Interviewer: The target is a Knr4/Smi1-like domain-containing protein from Bacillus, and what stands out at its binding site is an arginine on a strand, with greasy and aromatic side chains around it. Here are the starting sequences.
Target: MQNIIIKKLEPVYGKDKKTVRTGTRVFGNIDKVNWMNVVNPPLSKEEIQVFEDEMETVFPEPYKYLLSLMNGSFLANLVRIAGQPKIGGLSDEEEYFQPFDLYSFQQLYASKKIPDSYFVFADSMDLGTIYAISEENRVLELHLRNKKVLRDLGTMEEWLDLLLEEAIRI
Starting binder: SKLATIADVEKFMKIIGVGDDEAAKIIEKVRPEYDRLAAQVKEPNPAASRRQLNKLEEFVIRLLNQ

Here is the predicted structure of the unmutated complex.
Amino acid sequence: MQNIIIKKLEPVYGKDKKTVRTGTRVFGNIDKVNWMNVVNPPLSKEEIQVFEDEMETVFPEPYKYLLSLMNGSFLANLVRIAGQPKIGGLSDEEEYFQPFDLYSFQQLYASKKIPDSYFVFADSMDLGTIYAISEENRVLELHLRNKKVLRDLGTMEEWLDLLLEEAIRI
Amino acid sequence: SKLATIADVEKFMKIIGVGDDEAAKIIEKVRPEYDRLAAQVKEPNPAASRRQLNKLEEFVIRLLNQ
Repeated sequence: MQNIIIKKLEPVYGKDKKTVRTGTRVFGNIDKVNWMNVVNPPLSKEEIQVFEDEMETVFPEPYKYLLSLMNGSFLANLVRIAGQPKIGGLSDEEEYFQPFDLYSFQQLYASKKIPDSYFVFADSMDLGTIYAISEENRVLELHLRNKKVLRDLGTMEEWLDLLLEEAIRI
Repeated sequence: SKLATIADVEKFMKIIGVGDDEAAKIIEKVRPEYDRLAAQVKEPNPAASRRQLNKLEEFVIRLLNQ
């Protein structure tokens, strides 16, 4: 059974898609290597555990849910969701599609203005926003620079629905 | 396809609310980084352009964190 991300995207994009050798699925070609949507393969429970061990932390359940659907992504030509990139042995194209590294995301956006309990996992340079999971497992949209909470976007499932509706508006 | 430009970086800074005076100072630091990244590209292409812009945006964020 296809996961909910692929089930939503595939009918709308039709033949405007491909699968890279790493298993990454791409939808909506913009140019040679740029796509509206880049969906990396999911992580298994065992792979998520290894990722948590490397990060020396326990991930919030909403982020583990995302990883079980996709190990990072770029969606709606707008939002980068962090994951665990592979290291070494990749062609230029395969490397280009690797997810942004979660550790690097959290270092990039580390701030005293963000509560320690928030888990930063995504951004949008075009919107000037970052996305974090709160202690209550809500997805919060924060201003990229001043870290002010702009919106409570609900549960991860609710936020993904909003993103995917944007992604299929072609 | 074209490489990322200084104008693209200025647009990003406007999106995140960097004022004109501060942006001008940041651009002086961005220009050497832009030159360094551009020198690494053997042949211009869309992937290099997207990657370069992302790196410059992240560089700006790191400067703002200092």
What does that arginine face?

Designer: It is R80, and in the starting model the binder's E58 forms a salt bridge with it. Near it lie the target's F74, F100, L108 and M125. Structures and outcomes alike are computed: each result is a forecast change in binding, and nothing here is measured.

Interviewer: Start with E57Q, on the binder's helix 4. How does it fare?

Designer: The edit is predicted to be advantageous, so it joins the parent. E57 rests against the target's M125, and Q57 keeps that contact. The likely gain is that a neutral side chain suits greasy M125 better than a charged one.

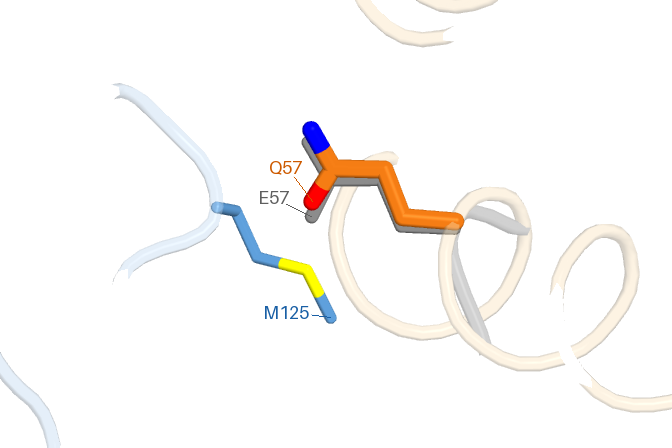
Close-up of E57Q, with the old side chain gray, the new one orange and the target's M125 blue. These views use one predicted model apiece and draw its polar contacts as dashes; the text follows the consensus of the predictions, so the two can differ.

Interviewer: Next door on helix 4, E58R reverses a charge. What is the outcome?

Designer: Predicted binding is greatly reduced, and the parent stays as it is. E58 pairs with the target's R80 and also touches F100 and L108. R58 keeps only L108. Two positive charges near each other probably repel, where opposite charges attracted.

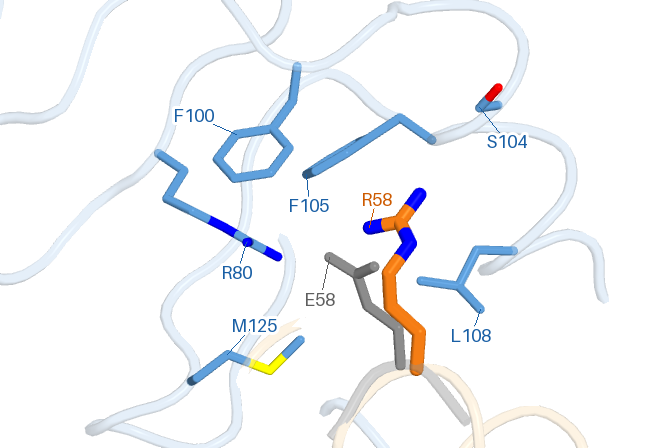
Close-up of E58R, with the target's R80, F100, S104, F105, L108 and M125.

Interviewer: I61M, also on helix 4, swaps one greasy side chain for another. What does that do?

Designer: It is predicted to be severely damaging, and the edit is dropped. I61 sits among the target's L108, Y109, M125 and L144, while M61 holds only L108 and L144. The E58 salt bridge with R80 goes too. A longer, more flexible side chain seems to fill this spot less well.

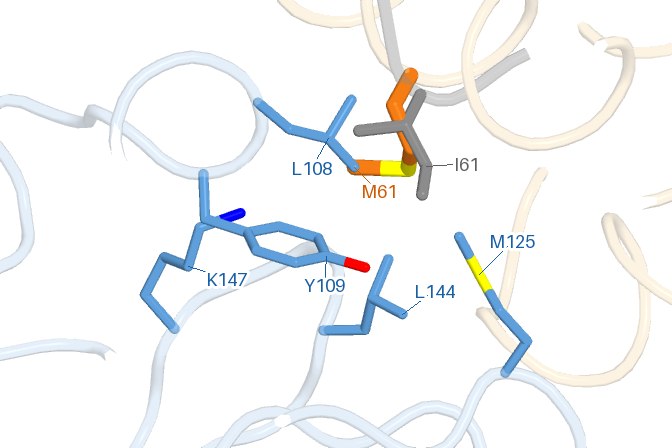
Close-up of I61M, with the target's L108, Y109, M125, L144 and K147.

Interviewer: On helix 1, F12L trades an aromatic ring for a smaller greasy side chain. And here?

Designer: Predicted affinity is about level, so the parent is kept. F12 touches the target's M125 and L144; L12 keeps M125 alone. Elsewhere, I16 gains R145 and R50 gains Y96, which may offset the loss.

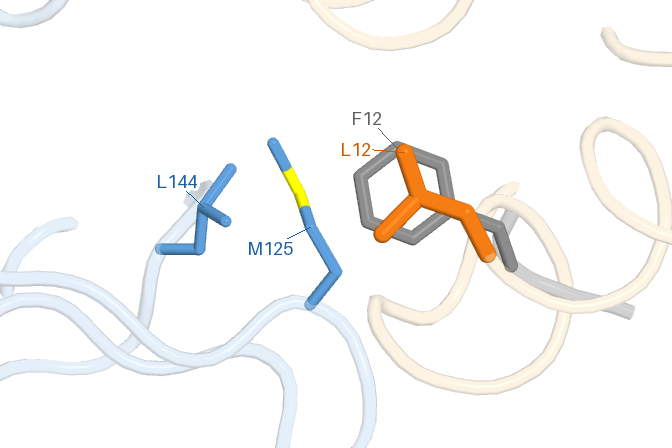
Close-up of F12L, with the target's M125 and L144.

Interviewer: E22D, on helix 2, keeps the charge but shortens the side chain. Does that matter?

Designer: It is predicted to be tolerated, with no real change, and the parent stands. E22 forms a salt bridge with the target's R145, whereas D22 has no steady contact, perhaps because it is too short to reach. That bridge appears to add little to the prediction.

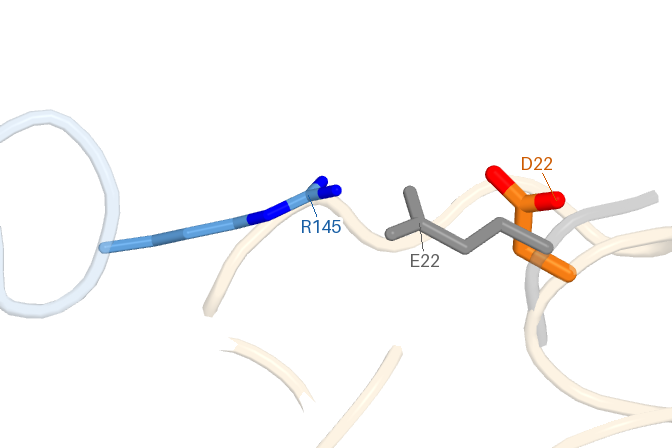
Close-up of E22D, with the target's R145.

Interviewer: Back to position 61 for I61Q, a polar replacement. What follows?

Designer: A large predicted loss, and the edit goes no further. Of the isoleucine's four target contacts, Q61 keeps only L108. The whole binder shifts in the model: E58 loses R80, and R50 takes over from R51 at Y96. A polar side chain is probably a poor match for such a greasy pocket.

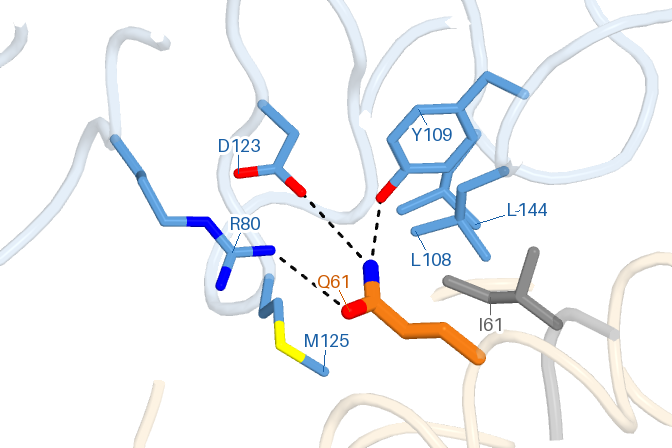
Close-up of I61Q, with the target's R80, L108, Y109, D123, M125 and L144.

Interviewer: Then I61L, which has the same atoms as isoleucine but branches differently. Is that close enough?

Designer: No, predicted binding is again far lower, and I61 remains in the parent. L61 still meets the target's L108, Y109 and L144, losing only M125. R51 also leaves Y96, and N65 loses its side-chain H-bond to the backbone of L108. Side-chain shape seems to matter here, though these contacts don't fully explain so large a drop.

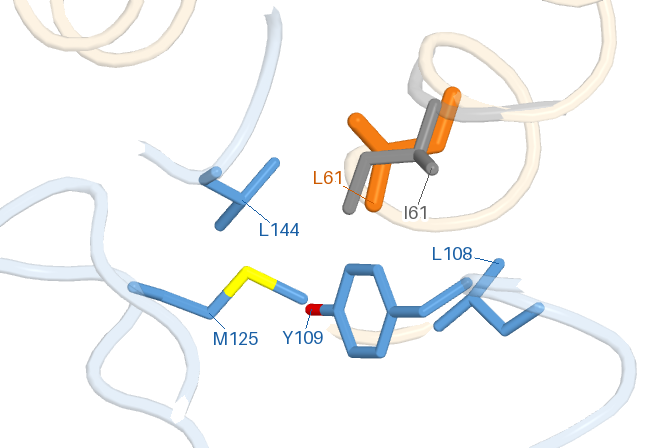
Close-up of I61L, with the target's L108, Y109, M125 and L144.

Interviewer: I15F puts a bulkier, aromatic side chain on helix 1. What is the forecast?

Designer: Predicted affinity decreases plainly, so I15 stays. I15 lies against the target's D126; F15 does too, and adds L127. Meanwhile the neighboring I16 lets go of L144. The extra bulk may cost more nearby than it earns.

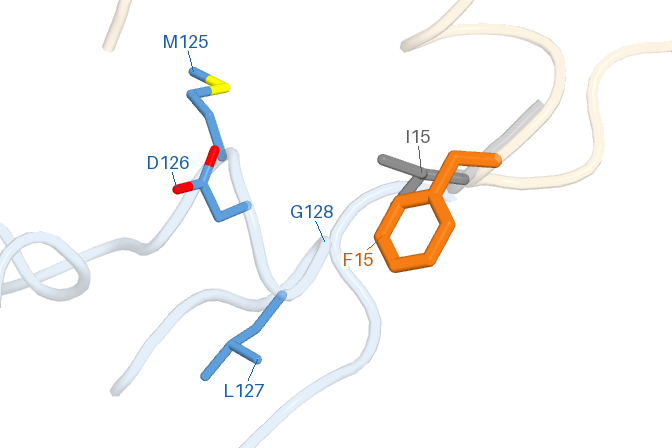
Close-up of I15F, with the target's M125, D126, L127 and G128.

Interviewer: N54F, on helix 4, replaces a polar side chain with an aromatic one. How does that turn out?

Designer: Predicted binding is improved, and F54 enters the parent alongside Q57. N54 makes only marginal contact with the target's R80 and M125. F54 settles against both and reaches F74 as well. A large aromatic side chain probably suits this mostly greasy patch better than a small polar one.

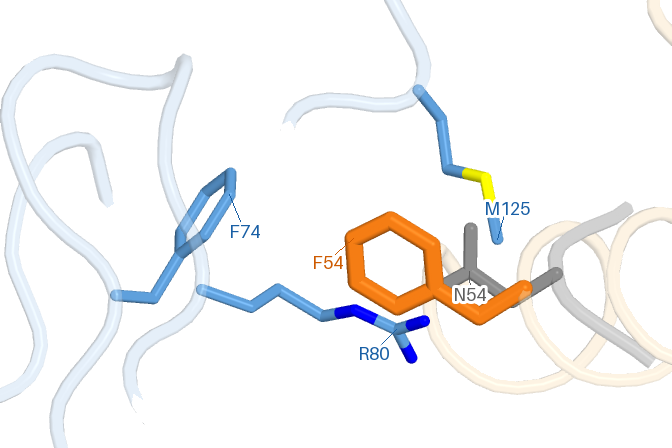
Close-up of N54F, with the target's F74, R80 and M125.

Interviewer: Now a double edit, F12N/Q57L, on helices 1 and 4. What do the two do together?

Designer: Together they are predicted to be highly damaging, and neither is kept. F12 loses its contacts with the target's M125 and L144, and N12 instead makes a side-chain H-bond to the backbone of M125. L57 still touches M125, as Q57 does, while I16 loses G128. The missing greasy surface at 12 is a plausible cause, but this trial can't separate the two edits.

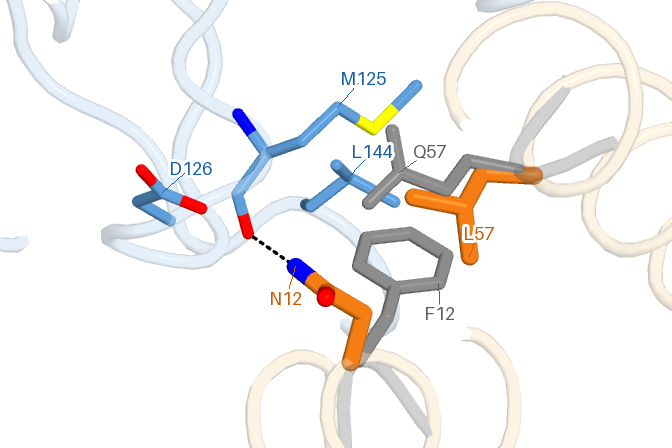
Close-up of F12N/Q57L, with the target's M125, D126 and L144.

Interviewer: Another pair, P46Y/A47L, sits on helix 3. What does it give?

Designer: The pair is predicted to be advantageous, and both edits pass into the parent. In the current model neither P46 nor A47 has a steady target contact. Y46 gains V33, D92, E93 and Y96, L47 still has none, and R51 picks up F100. Tyrosine offers a broad aromatic surface, which likely helps, though the trial doesn't divide the credit.

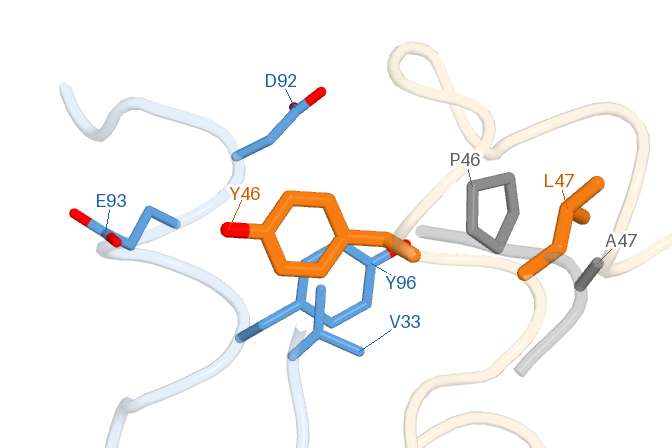
Close-up of P46Y/A47L, with the target's V33, D92, E93 and Y96.

Interviewer: R50K, at the start of helix 4, keeps the positive charge. Any effect?

Designer: Predicted binding is essentially unchanged, and the parent keeps R50. Both residues make a backbone H-bond to the target's N34. R50 adds a salt bridge with D126; K50 gives that up, touching F74 and H-bonding to N77 instead. The new contacts may make up for the lost bridge.

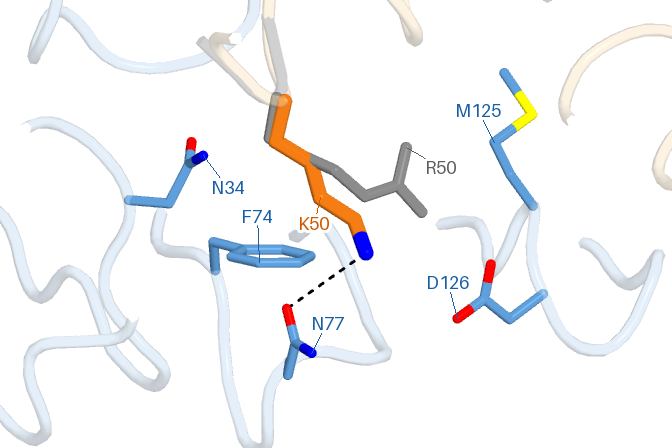
Close-up of R50K, with the target's N34, F74, N77, M125 and D126.

Interviewer: I61P returns to position 61, with proline inside a helix. What happens?

Designer: It is predicted to be strongly damaging, and the parent stands. P61 keeps the target's L108 and Y109 but loses M125 and L144, while I16 and V18 both gain R145. Those gains don't rescue it. Proline generally disrupts helices, which may add to the lost contacts.

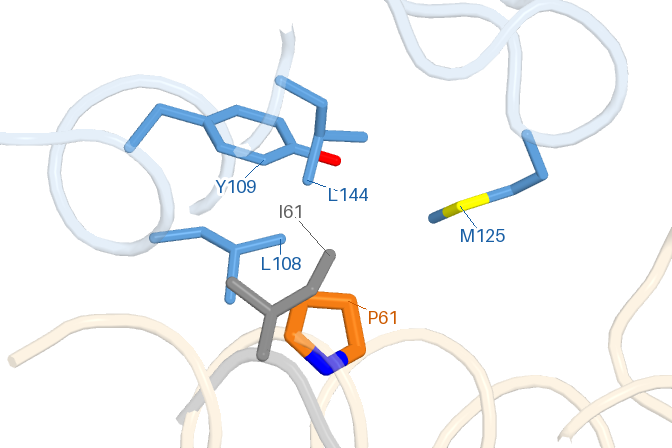
Close-up of I61P, with the target's L108, Y109, M125 and L144.

Interviewer: N45D, on helix 3, adds a negative charge. Does the target respond?

Designer: Not in the forecast: the edit is predicted to be tolerated, neither helping nor hurting, and N45 stays. N45 only grazes the target's K32 and V33, whereas D45 forms a salt bridge with K32. Exposure to water may leave such a bridge worth little.

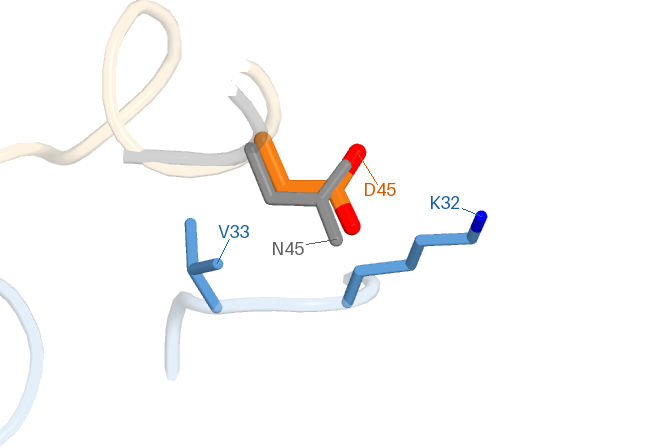
Close-up of N45D, with the target's K32 and V33.

Interviewer: S49V, in the loop before helix 4, swaps a small polar side chain for a greasy one. What is the result?

Designer: Predicted binding is reduced, and S49 is retained. S49 touches the target's Y96; V49 has no steady contact. L47 now reaches V33 and Y96, but A48 and R50 lose their backbone H-bonds to N34, and R50 loses its salt bridge with D126. The lost polar contacts probably outweigh the greasy ones gained.

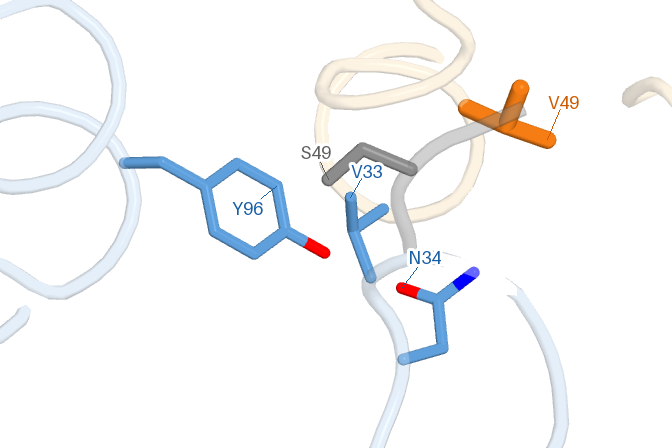
Close-up of S49V, with the target's V33, N34 and Y96.

Interviewer: Y46P puts the original proline back, with L47 left in place. What does that show?

Designer: Predicted affinity decreases, so the parent keeps Y46. The tyrosine's contacts with the target's V33, D92, E93 and Y96 all vanish, and P46 makes none; R50 gains only F74. This isolates the tyrosine and suggests it matters to the earlier pair's gain. What L47 adds by itself remains untested.

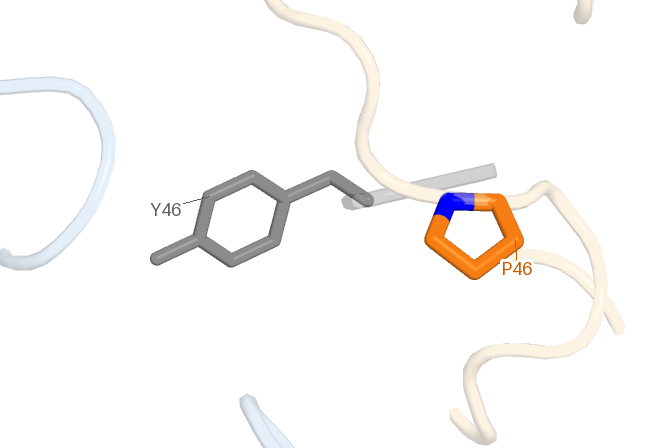
Close-up of Y46P, with the old binder laid onto the new pose and no target residue close enough to be drawn.

Interviewer: Which design ends up best?

Designer: The parent carrying P46Y/A47L, N54F and E57Q. Its predicted binding is far better than the starting design's.
Final binder: SKLATIADVEKFMKIIGVGDDEAAKIIEKVRPEYDRLAAQVKEPNYLASRRQLFKLQEFVIRLLNQ

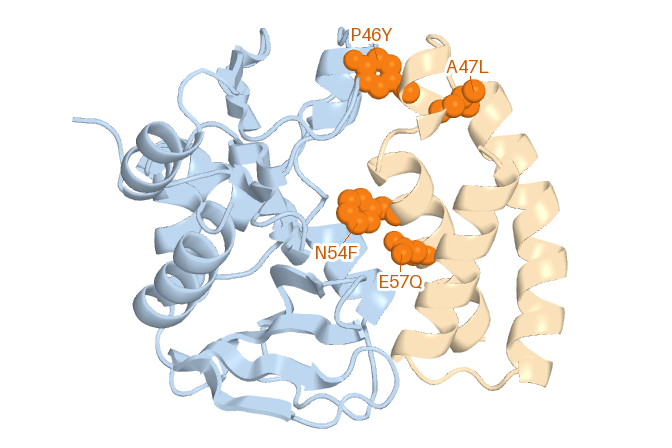
The whole final complex, with the target pale blue, the binder pale orange and the side chains that differ from the start as orange spheres.

Interviewer: So what does this target want from a binder?

Designer: The predictions favor a greasy core on helix 4, centered on I61 against the target's L108, Y109, M125 and L144. Methionine, leucine, glutamine and proline all fare far worse there, so isoleucine is the one to keep. Beside it, position 58 wants a negative charge for R80, and a positive one is to be avoided.

An aromatic side chain is favored at 54, against F74, R80 and M125, and at 46, against V33 and Y96. Position 57 does better neutral than charged. Position 12 accepts phenylalanine or leucine; asparagine looks risky, though it was tried only alongside Q57L. Extra bulk at 15 and a greasy side chain at 49 are best avoided.

Charged contacts at the edge, at 22, 45 and 50, look adjustable: changing them barely moves the prediction. A new salt bridge is no guarantee of a gain, and a greasy swap that looks conservative can still cost a great deal.